Q: The target is ribosome maturation factor RimP from Mycoplasmatota.

Target sequence: MFNEELLKQQFPSILSAKITNDEVFGKTLSVTVDTRDLSEVEKISKQLSLYLESQQWFGDDFALEVLSKGTDLTVTFDNIDQYIDKYLDIKLLKSFDGLNELIAKLISIEDDFINLEWNQKGRIRKIKIDKSNISEISEYIKF

Starting minibinder: MSRRERLVKRALEIVERLERYFPDEPSTLKIEDDEKRGKYIFTYENKGNIIVKILNKPKRKNQ

Here is the predicted structure of the unmutated complex.
Amino acid sequence: MFNEELLKQQFPSILSAKITNDEVFGKTLSVTVDTRDLSEVEKISKQLSLYLESQQWFGDDFALEVLSKGTDLTVTFDNIDQYIDKYLDIKLLKSFDGLNELIAKLISIEDDFINLEWNQKGRIRKIKIDKSNISEISEYIKF
Amino acid sequence: MSRRERLVKRALEIVERLERYFPDEPSTLKIEDDEKRGKYIFTYENKGNIIVKILNKPKRKNQ
């Protein structure tokens, strides 16, 4: 059975682990590790892959994804409250003002919609986007 | 869509997303076919933003 704390005990470099359902790869164990060094991430990935072959809960239909620290930008409605006052990259099912994607600051979260501050070519607008119209949310990191 | 085509499409989506955040940095994509373990391994790297995907190959039917 999947247990994040047991994985962290086996691999102390793991910052987080979760099971996701990727549209392309299906069931995926997604793991973030506490390094940004390519050789270290590759080493941990191979060690983790070998360990998982002995775990009955990690079947043949699972993919493994290993991310360096700071690479997983995915936001969900379960954790979106941590992103208030941060910029999000939001993909839409139905267009808003002719756009299928918005980059905007998250102001507040309601039951059925989110409130955003959107800079439309220099004009700051407060907009509402229905949660049902959102296909994907990522953190947008400004440089 | 075949599993290989889905892998390529997802890899391109990941690259495009990261390149929006780091547009001027070089990136590398490595694809490994690990025949011994029956896996595909994809490694993307851009300035310490590293994604490794390890996937089982489809099983082949023996006749």

A: All structures and binding effects here are computed predictions, not measurements.

Q: Would the N49F variant bind more weakly or more strongly than the starting template?

A: Probably neither; predicted binding is roughly equal. In binder strand 3, N49 hydrogen-bonds to target R36. Phenylalanine gives that up and rests against target T71, apparently an even trade.

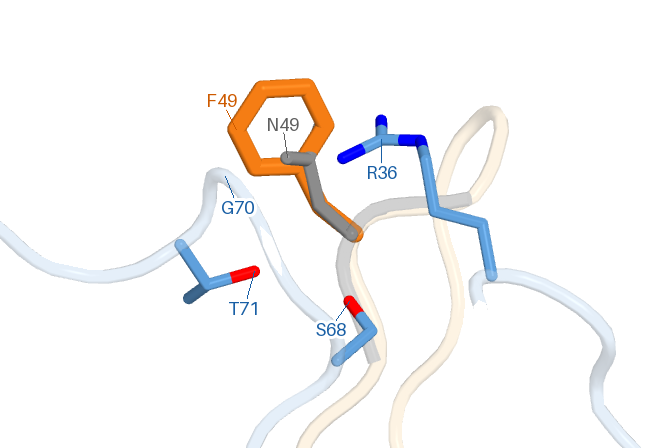
N49F, with the old side chain gray, the new one orange, and target R36, S68, G70 and T71 blue. Dashes in these pictures mark polar contacts in a single prediction; the text follows the consensus of the predictions, so the two can differ.

Q: How does R6H affect affinity?

A: No discernible effect is predicted. The arginine in binder helix 1 lies against target V24, while histidine only grazes V24 and F25, suggesting that the original contact contributes little.

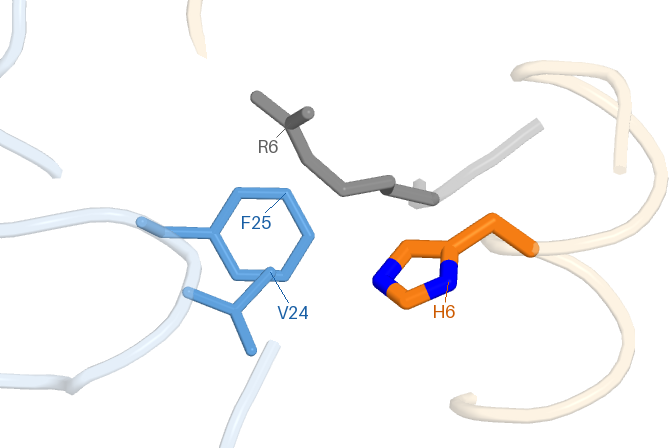
R6H beside target V24 and F25.

Q: What does I51Y+K53L do to the interaction?

A: Nothing notable; the modelled interaction holds. In strand 3, tyrosine keeps isoleucine's contact with target L67, reaches F143 and hydrogen-bonds to E65. Leucine retains lysine's packing against target F25 and E65 but loses its salt bridges to D22 and E65. Gains and losses may cancel.

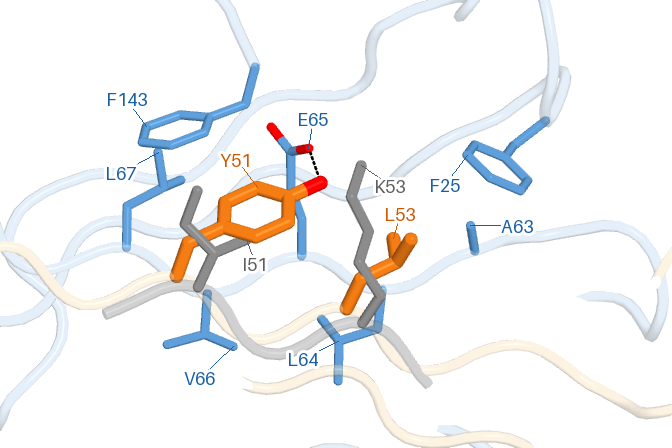
I51Y+K53L with target F25, E65, L67 and F143.

Q: Would I50P bind more weakly or more strongly than the template?

A: More weakly, the prediction says. Binder I50 sits among target R36, D37, L38 and V41, and its backbone hydrogen-bonds to S68. Proline keeps the backbone pairing but loses a further bond to S68 and the D37 contact. Its lack of an amide hydrogen probably suits this strand poorly.

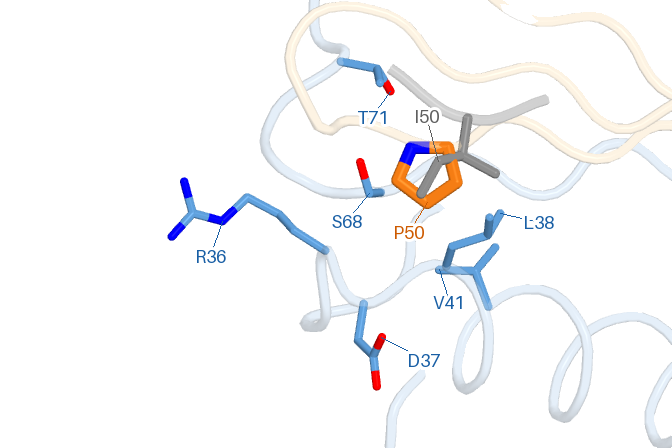
I50P among target R36, D37, L38, V41 and S68.

Q: Evaluate the effect of Y21L+I50T on affinity.

A: Computed affinity stays about level. In helix 1, leucine loses tyrosine's contact with target L73. Threonine makes less extensive contact than isoleucine, but still meets target L38 and V41, preserves the backbone bonds to S68 and adds one to T71. Position 50 may depend more on its backbone than on its bulk.

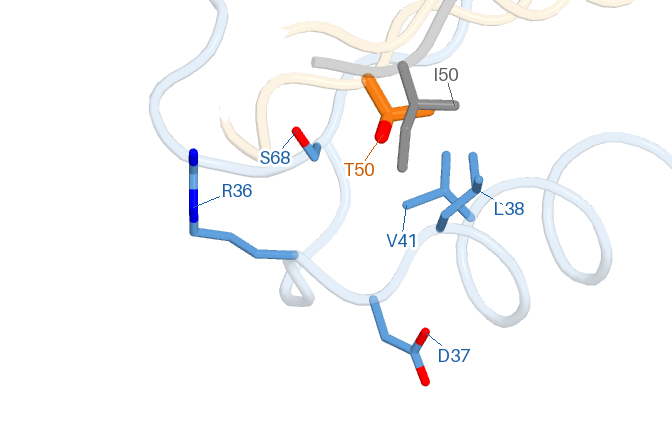
I50T among target R36, D37, L38, V41 and S68.

Q: Say what R3Y does to the interaction.

A: It is predicted to hold much as before. The helix 1 arginine has no lasting target contact, and tyrosine merely brushes target F25. The pose shifts, bringing binder R10 against target F143 and taking binder K53 off F25, without net benefit.

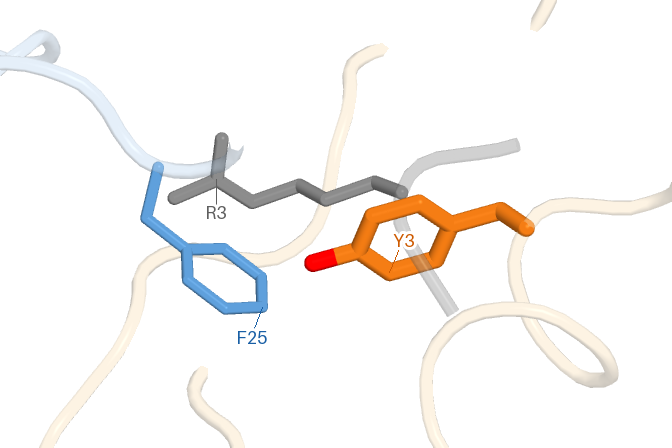
R3Y near target F25.

Q: Is R17L+Y21F a weaker or stronger binder than the template?

A: Roughly equal, by prediction. Both mutations lie in helix 1. Leucine skims target K142 and F143, where arginine has no steady partner, and phenylalanine exchanges tyrosine's contact with target L73 for K142.

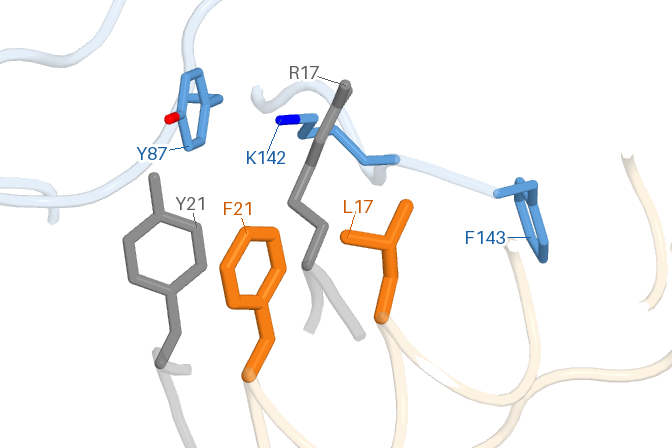
R17L+Y21F with target Y87, K142 and F143.

Q: What is the effect of V52Y on affinity?

A: Predicted affinity decreases. This strand 3 valine lies against target S45 and pairs its backbone with V66. Tyrosine keeps both and reaches E42, but the pose shifts and binder R37 loses its bonds to target S49 and E53. The ring is probably too bulky to fit against the target helix.

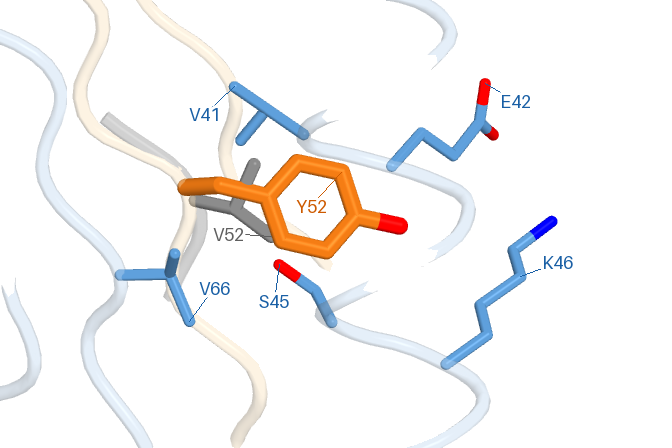
V52Y with target V41, E42, S45, K46 and V66.

Q: What happens to the interaction with R17E+I54N?

A: It loosens in the model. Helix position 17 has no steady target contact before or after. In strand 3, isoleucine packs against target S45, S49 and L64; asparagine keeps L64 and hydrogen-bonds to S45 but leaves S49. Binder K39 also loses its salt bridge to target E53. Reduced nonpolar packing is a plausible cause, though this step cannot separate it from the charge reversal.

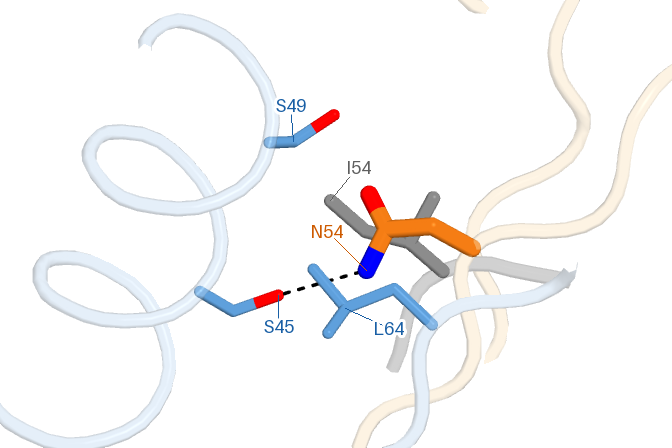
I54N with target S45, S49 and L64.

Q: Would R17Y weaken or strengthen binding?

A: Probably neither; it is expected to match the template. Tyrosine gives this unengaged helix position a contact with target I141, and binder I14 meets target F143. Binder L55, however, leaves target A63.

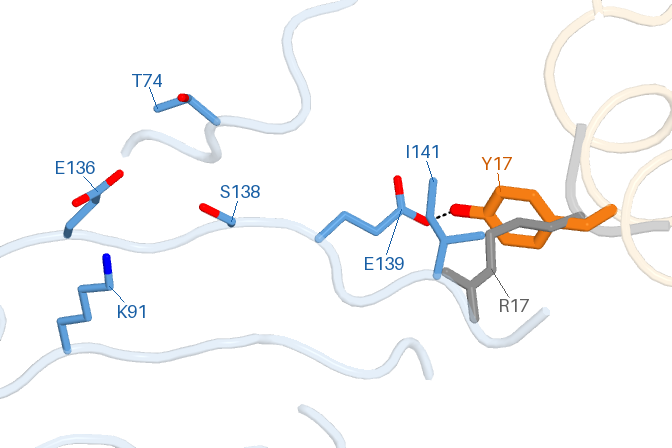
R17Y near target K91, E136, S138, E139 and I141.

Q: Evaluate I51K for its effect on affinity.

A: No clear change is predicted. Lysine keeps isoleucine's contact with target L67 and also lies along E65 and F143. Its long hydrocarbon stem may stand in for isoleucine on strand 3. The starting design remains the template.

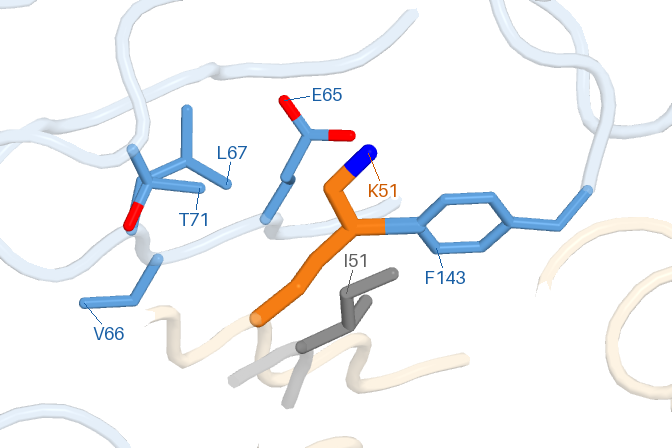
I51K with target E65, L67 and F143.

Q: What does K53A+L55F do to the interaction?

A: It tightens the predicted interaction, and this variant becomes the template. In strand 3, alanine drops lysine's salt bridges to target D22 and E65 but still touches F25. Phenylalanine, like the leucine it replaces, meets target F25 and A63. The pose shifts, so that binder R17 forms a salt bridge with target E65 and binder R10 hydrogen-bonds to the backbone of target V24. A small residue beside an aromatic one may fit better around F25, but neither mutation can be credited alone.

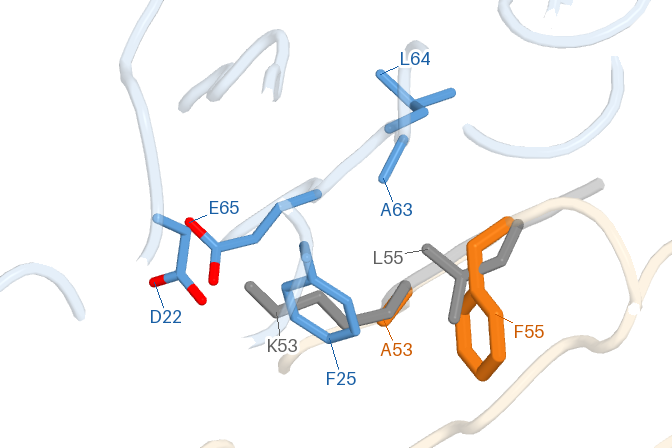
K53A+L55F with target D22, F25, A63 and E65.

Q: Would V52L bind more weakly or more strongly than this template?

A: Far more weakly, according to the prediction. Leucine retains valine's contact with target S45 and its backbone pairing with V66, while adding V41 and E42. Elsewhere, binder R17 and E32 lose their salt bridges to target E65 and K46, respectively. As with tyrosine, extra bulk here seems to disturb the wider fit.

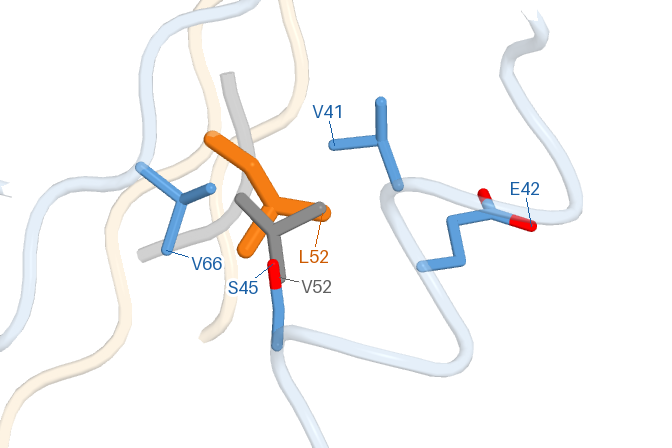
V52L with target V41, E42, S45 and V66.

Q: How does R10G affect affinity?

A: Modelled affinity decreases. Arginine rests on target V24 and hydrogen-bonds to its backbone, whereas glycine hardly reaches it. Binder K47 and G48 also lose backbone bonds to target R36 and S68. Both the missing side chain and glycine's tendency to destabilize helices could contribute.

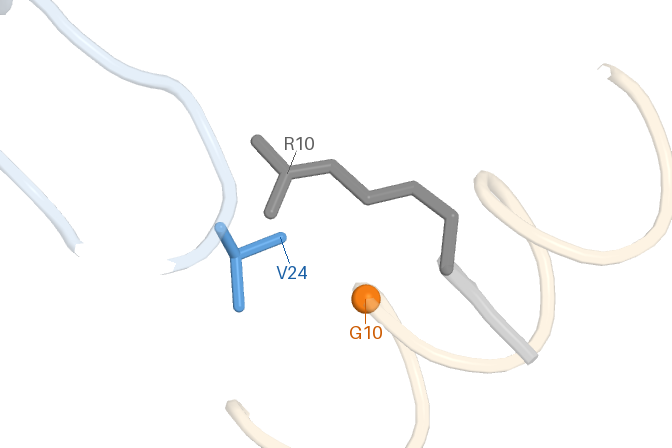
R10G beside target V24.

Q: Say what A11F does to the interaction.

A: It greatly tightens the predicted interaction and joins the template. Alanine in helix 1 makes no steady target contact, but phenylalanine reaches target F25. Binder L7 and R10 also settle against that ring, with R10 trading its bond to target V24 for a salt bridge to D22, which binder R17 gives up. Enclosing F25 in nonpolar side chains likely explains the gain.

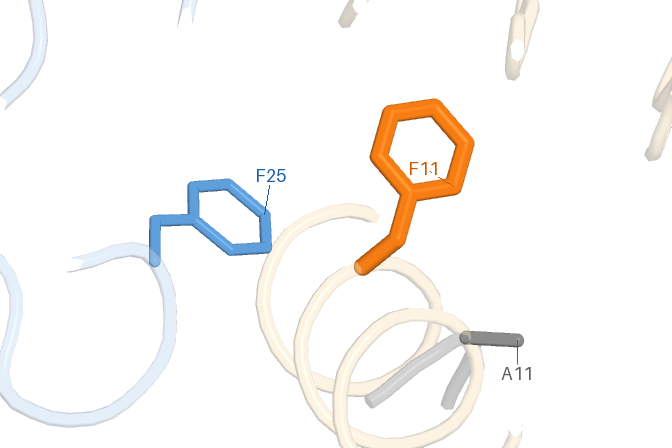
A11F beside target F25.

Q: Would R6V make binding weaker or stronger?

A: Probably neither; predicted binding is about equal, so the template stays. Arginine and valine alike only graze target V24 from this helix 1 position.

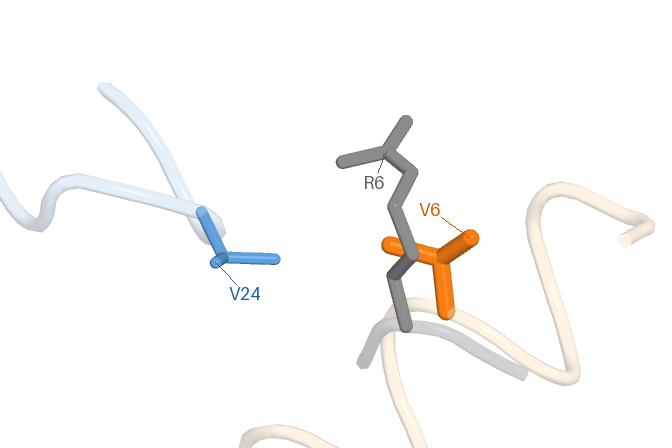
R6V beside target V24.

Q: Which design ranks highest overall?

A: The one carrying A11F+K53A+L55F, which is predicted to bind far better than the start, with a confidently modelled interface.

Its sequence: MSRRERLVKRFLEIVERLERYFPDEPSTLKIEDDEKRGKYIFTYENKGNIIVAIFNKPKRKNQ

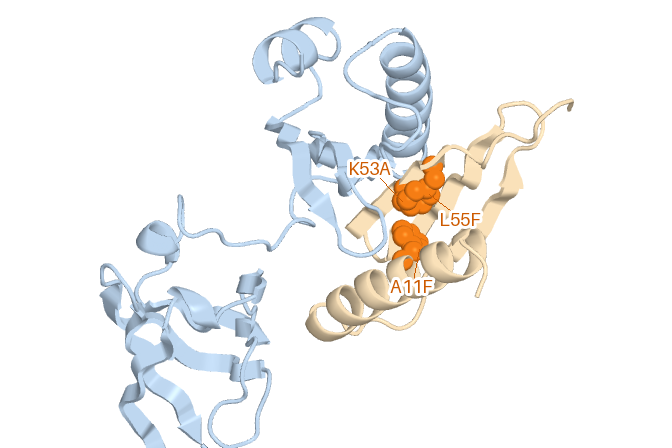
The final complex, with the target pale blue, the binder pale orange, and the side chains of A11F+K53A+L55F as orange spheres.

Q: What does this target want from a binder?

A: The predictions favor a strand whose positions 50, 52 and 54 pair with the backbone of target S68, V66 and L64. Isoleucine suits position 50, with threonine apparently tolerated. Position 52 favors compact valine, and 54 probably a nonpolar side chain.

They also favor a hydrophobic cluster around target F25, built from binder L7, F11, I14 and F55, with alanine at 53 accompanying F55. Arginine at binder position 10 adds packing and a salt bridge to target D22. Binder positions 3, 6, 21, 49 and 51 tolerate the substitutions tried.

The changes to avoid in the binder are proline at 50, larger residues at 52, glycine at 10 and the combination R17E+I54N. An added contact appears to help only when the rest of the interface can accommodate it.